Side-chain swaps in a minibinder for a bacterial CBS domain protein

The starting design is a helical minibinder of 86 residues that lays its third and fourth helices against a bacterial CBS domain-containing protein.

Target sequence: MDVVKCMRTQVLLAKPNSDYKSLLCKITGSTIPRQIYVVDESYKLLGIVTSLDLLKELIPSYMNADLARSITDGADFLQKQVEKVKDKCASDIMATKIKFLHPHNQLFEADALIAETGFNTLPILDEEGKILGEINRREILVRLVNNCTGFNLNDEKPVDLSLL

Starting binder: QRQQLLRELSASARELYRELQQEQQQGQQQGGASEEAEELIEQFLELYRQVGEEDGARWLRRAFRSGSPNAIDDAFFQYQYFLRQQ

On the binder's helix 3, Trp59 rests against the target's Cys25, Lys26 and Gly29. On helix 4, Phe77 and Tyr81 cover a patch around the target's Leu13 and Tyr43. All structures and outcomes here come from a structural model and are plausible but untested. Each candidate makes swaps in the template, the best binder so far.

1. What happens on swapping serine 66 to threonine and glutamine 78 to asparagine? Ser66 touches the target's Lys21, while Gln78 hydrogen-bonds to its Lys26 and the backbone of its Val11 and Leu13. Prediction: Binding is improved, and this candidate becomes the template. Asn78 keeps those bonds, and the binder's Trp59 and Arg62 gain contacts. The shorter amide may let the helices settle closer, though neither swap is tested alone.

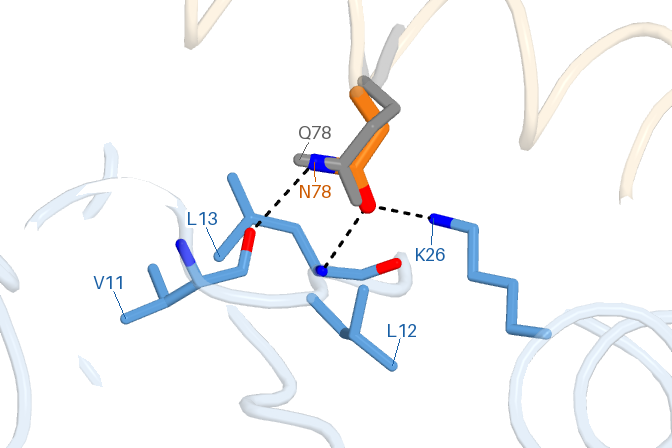
Glutamine 78 to asparagine, with the old side chain gray, the new one orange and the target's Val11, Leu12, Leu13 and Lys26 blue. These views use one predicted model apiece and draw its polar contacts as dashes; the text follows the consensus of the predictions, so the two can differ.

2. What about glutamate 19 to glutamine, aspartate 55 to serine, phenylalanine 64 to leucine and glutamine 80 to glutamate? Of these binder residues, only Asp55 is well engaged, at the target's Ser30 and Thr31. Prediction: The candidate scores above the template and replaces it. Ser55 only grazes the target, while hydrogen bonds to the target's Gln10 rearrange. The contacts do not explain the gain.

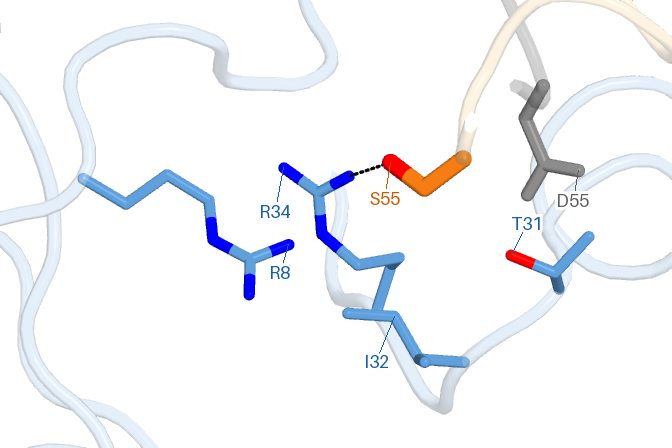
Aspartate 55 to serine near the target's Thr31 and Arg34, with the old binder overlaid on the new pose.

3. What does glycine 56 to aspartate do? Gly56 has no lasting contact with the target. Prediction: The modelled interaction gets stronger, and the swap is kept. Asp56 forms a salt bridge with the target's Arg34, and this pairing of opposite charges probably accounts for the gain.

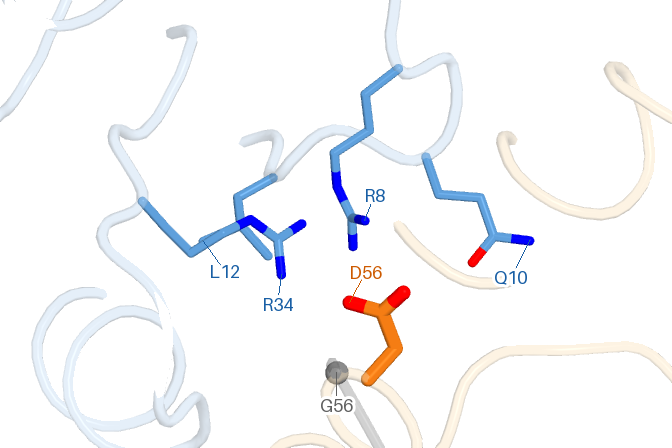
Glycine 56 to aspartate, with the target's Arg8, Gln10, Leu12 and Arg34.

4. How do arginine 62 to phenylalanine and arginine 84 to phenylalanine fare? Arg62 hydrogen-bonds to the target's Thr28, and Arg84 lies against its Tyr43. Prediction: Binding is essentially unchanged, so the template stays. Phe62 meets the target's Cys25 and Phe84 its Tyr43. New packing, with new hydrogen bonds elsewhere, may offset the lost bonds.

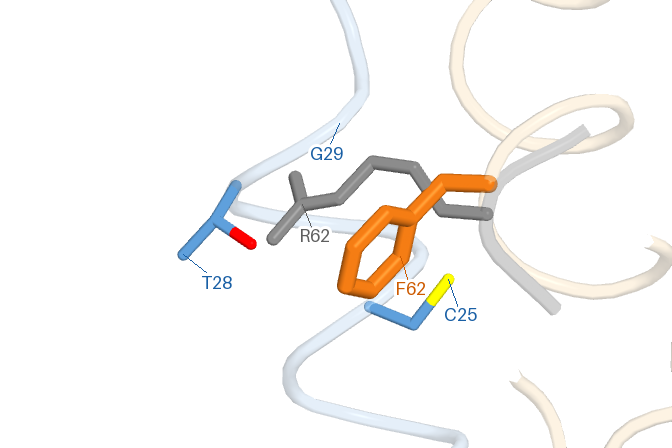
Arginine 62 to phenylalanine beside the target's Cys25, Thr28 and Gly29.

5. What follows from aspartate 74 to glutamate, phenylalanine 77 to arginine, phenylalanine 82 to leucine and arginine 84 to glutamate? On the target, Asp74 bonds to Ser18 and Lys26, Phe77 covers Leu13, Lys15, Val39 and Tyr43, Phe82 touches Gln10, and Arg84 touches Tyr43. Prediction: The candidate scores far below the template. The model cannot place it reliably. A charge in Phe77's largely nonpolar site is a plausible cause, but any of the four swaps could contribute.

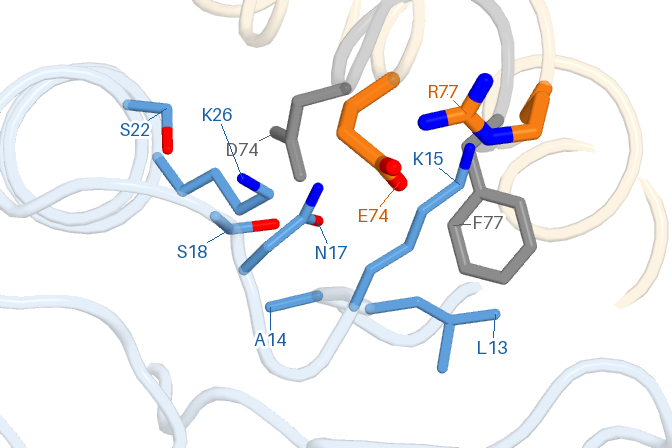
Aspartate 74 to glutamate and phenylalanine 77 to arginine, overlaid on the earlier pose near the target's Leu13, Lys15 and Lys26.

6. What of tryptophan 59 to phenylalanine with phenylalanine 77 to histidine? Trp59 sits against the target's Leu12, Lys26 and Gly29, and Phe77 on its Leu13 patch. Prediction: Binding is greatly reduced. No dependable pose emerges. Aromatic character alone seems insufficient: position 59 may need the larger ring, or position 77 the less polar one.

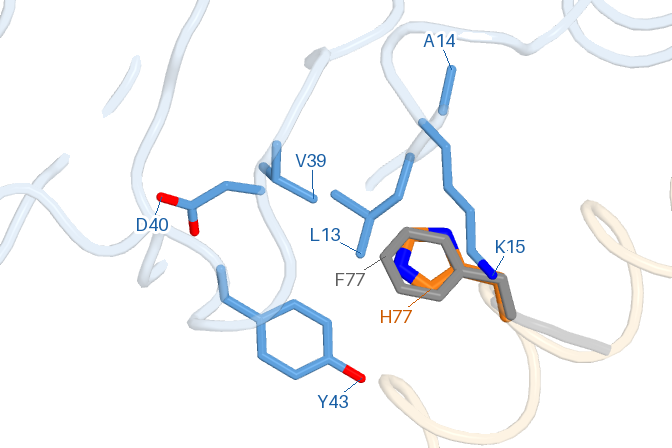
Phenylalanine 77 to histidine, with the target's Leu13, Lys15, Val39 and Tyr43.

7. How does the binder respond to alanine 71 to proline and glutamine 85 to glutamate? Ala71 just brushes the target's Ser22, and Gln85 its Thr9 and Leu132. Prediction: Affinity is far lower, and the binder's placement is uncertain. Proline lacks the backbone hydrogen that a helix uses for bonding, so it may distort helix 4, though Glu85 could also matter.

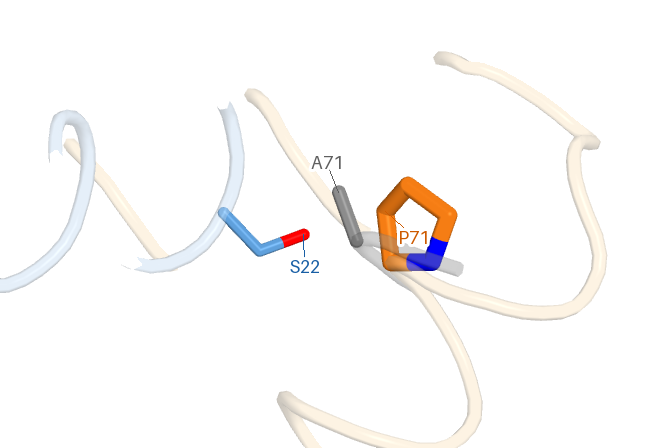
Alanine 71 to proline opposite the target's Ser22.

8. What comes of serine 55 to aspartate and arginine 84 to lysine? Ser55 now rests on the target's Ser30, and Arg84 on its Tyr43. Prediction: Affinity is higher, and both swaps enter the template. The restored Asp55 hydrogen-bonds to the backbone and side chain of the target's Thr31, while Lys84 keeps arginine's contact. Those bonds may explain the gain, which would suggest that candidate 2 advanced despite its serine.

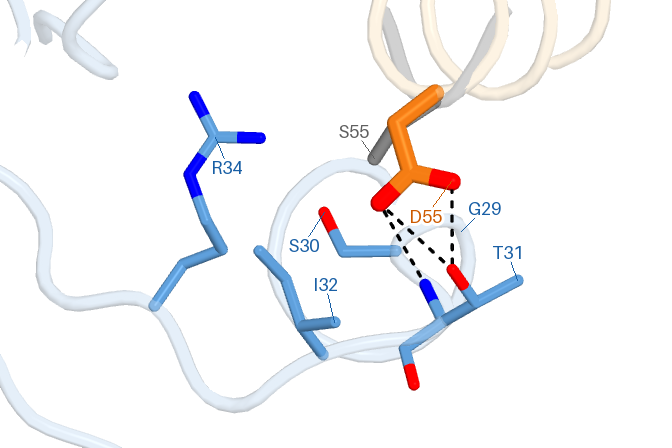
Serine 55 to aspartate beside the target's Ser30, Thr31 and Arg34.

9. What about arginine 58 to glutamine and aspartate 74 to histidine? Arg58 skims the target's Gly29 and Thr31, while Asp74 hydrogen-bonds to its Ser18 and pairs with its Lys26. Prediction: The modelled interaction gets much weaker. There is no trustworthy pose to inspect, but losing the negative charge beside that lysine is the likelier cause.

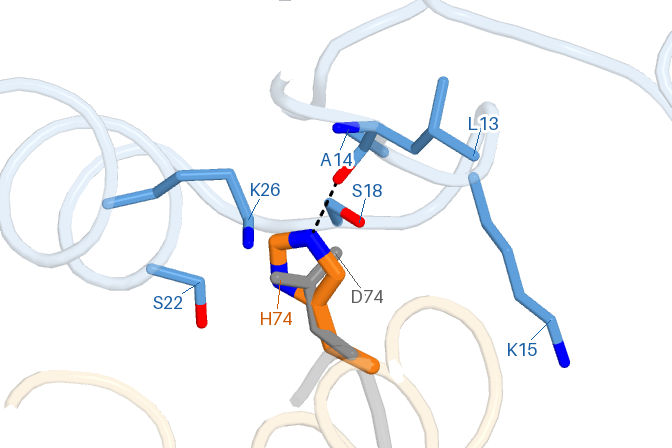
Aspartate 74 to histidine, with the target's Ser18, Ser22 and Lys26.

10. What is the effect of glutamate 53 to valine and tyrosine 81 to alanine? Glu53 forms a salt bridge with the target's Arg8. Tyr81 lies on the target's Leu13, Tyr43 and Ile131, also bonding to the isoleucine's backbone. Prediction: This pair scores far below the template. Val53 touches only the target's Gln10, and Ala81 only its Tyr43. Both the missing ring and the missing salt bridge may be costly.

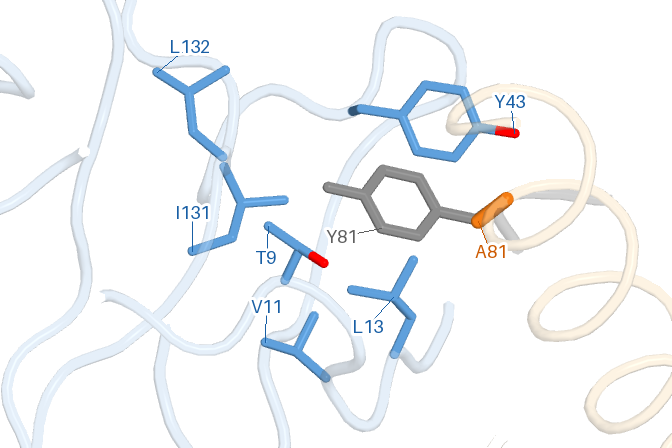
Tyrosine 81 to alanine among the target's Leu13, Tyr43 and Ile131.

11. How do aspartate 55 to glutamate and asparagine 70 to threonine compare? Asp55 bonds to the target's Thr31, and Asn70 to the backbone of its Asn17 and Asp19. Prediction: Binding is reduced. Glu55 retains its partner, but Thr70 hardly reaches the target, which points tentatively to the lost backbone bonds at position 70.

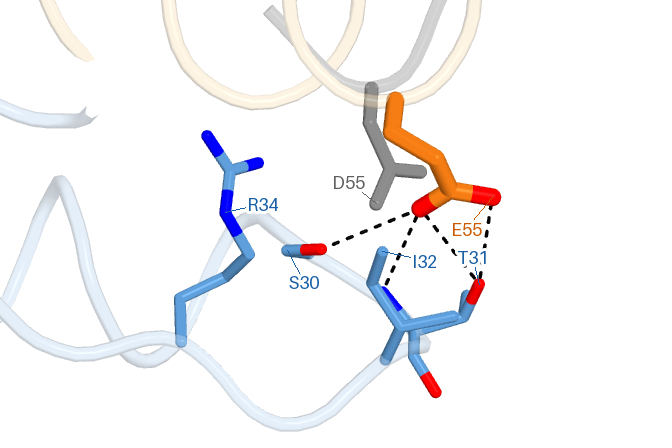
Aspartate 55 to glutamate near the target's Ser30, Thr31 and Ile32.

12. What happens with aspartate 55 to alanine and serine 68 to asparagine? Asp55 engages the target's Ser30 and Thr31, while Ser68 lightly touches its Asp19. Prediction: Affinity is lower. Asn68 remains peripheral, and Ala55 meets only the target's Ser30. A methyl group cannot replace aspartate's hydrogen bonds, which may outweigh a new salt bridge from the binder's Asp73 to the target's Lys15.

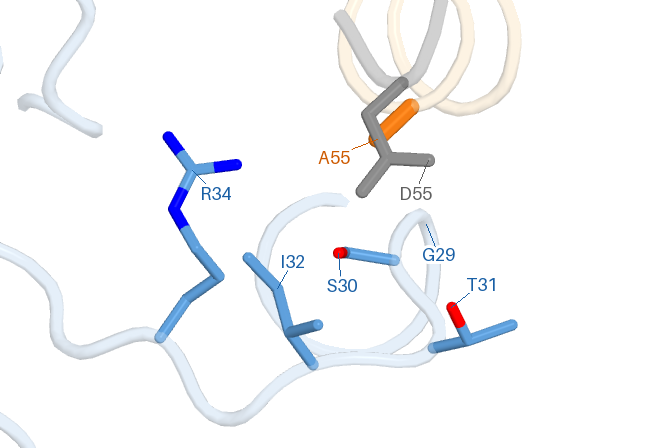
Aspartate 55 to alanine beside the target's Ser30 and Thr31.

13. What do tyrosine 48 to phenylalanine and glutamate 53 to aspartate bring? Tyr48 grazes the target's Gln10, and Glu53 touches that residue while pairing with the target's Arg8. Prediction: The candidate scores about level with the template, which stays. Phe48 makes no lasting contact, and Asp53 keeps the salt bridge, suggesting that either acid serves here.

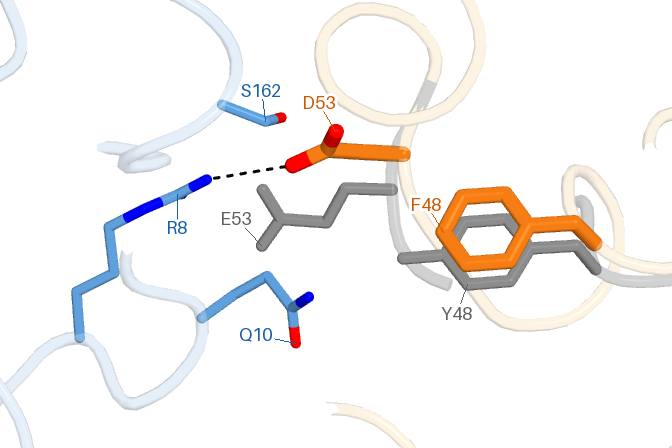
Glutamate 53 to aspartate and tyrosine 48 to phenylalanine, with the target's Arg8 and Gln10.

14. How does asparagine 70 to histidine fare? Asn70 hydrogen-bonds to the target's backbone at Asn17 and Asp19. Prediction: The modelled interaction gets weaker. His70 has no stable contact with the target, probably because its ring cannot fit where the small amide both donates and accepts hydrogen bonds.

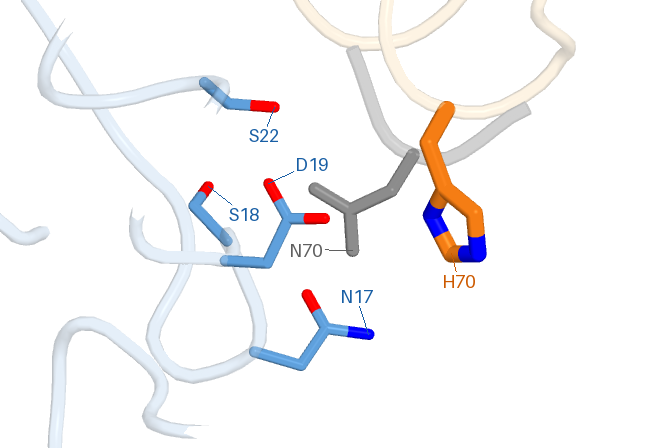
Asparagine 70 to histidine by the target's Asn17, Ser18 and Asp19.

15. What results from glutamate 53 to isoleucine, arginine 58 to tryptophan, arginine 62 to glutamate and aspartate 74 to glutamate? On the target, Glu53 pairs with Arg8, Arg58 skims Gly29 and Thr31, Arg62 bonds to Thr28, and Asp74 to Ser18 and Lys26. Prediction: Affinity is much lower. Trp58 gains packing and Glu74 keeps both bonding partners, but Ile53 loses the salt bridge and Glu62 disengages. The binder's Asp55 and Asn70 also each lose a bond to the target's backbone, so several losses probably add up.

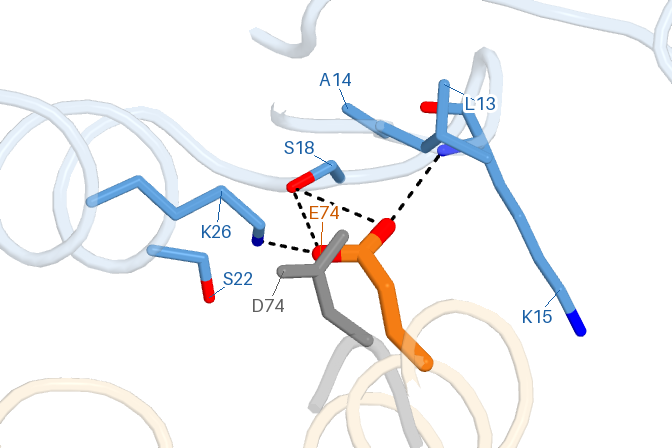
Aspartate 74 to glutamate, with the target's Lys15, Ser18 and Lys26.

The best design is candidate 8, which scores far above the start and has a confidently modelled interface. It carries Gln19, Asp56, Leu64, Thr66, Asn78, Glu80 and Lys84, with position 55 back to aspartate.

Final binder: QRQQLLRELSASARELYRQLQQEQQQGQQQGGASEEAEELIEQFLELYRQVGEEDDARWLRRALRTGSPNAIDDAFFNYEYFLKQQ

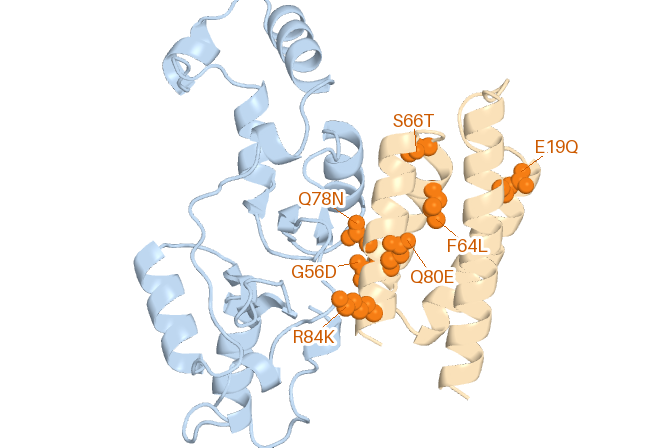
The final complex, with the target pale blue, the binder pale orange and side chains that differ from the start as orange spheres.

What does this target want from a binder? The predictions favor an aromatic center, with Trp59 against the target's Leu12 and Lys26, and Phe77 and Tyr81 over its Leu13 and Tyr43. Around it, they favor acids at binder positions 53, 56 and 74, facing the target's Arg8, Arg34 and Lys26 respectively. Short polar side chains, the binder's Asp55, Asn70 and Asn78, suit the exposed backbone of the target's loops.

Only Asp56 and Asn70 are supported by single swaps, and the rest is inferred from combinations. With that caution, the predictions argue against shrinking the central rings or making them polar, removing those acids, replacing Asn70, and putting proline in helix 4.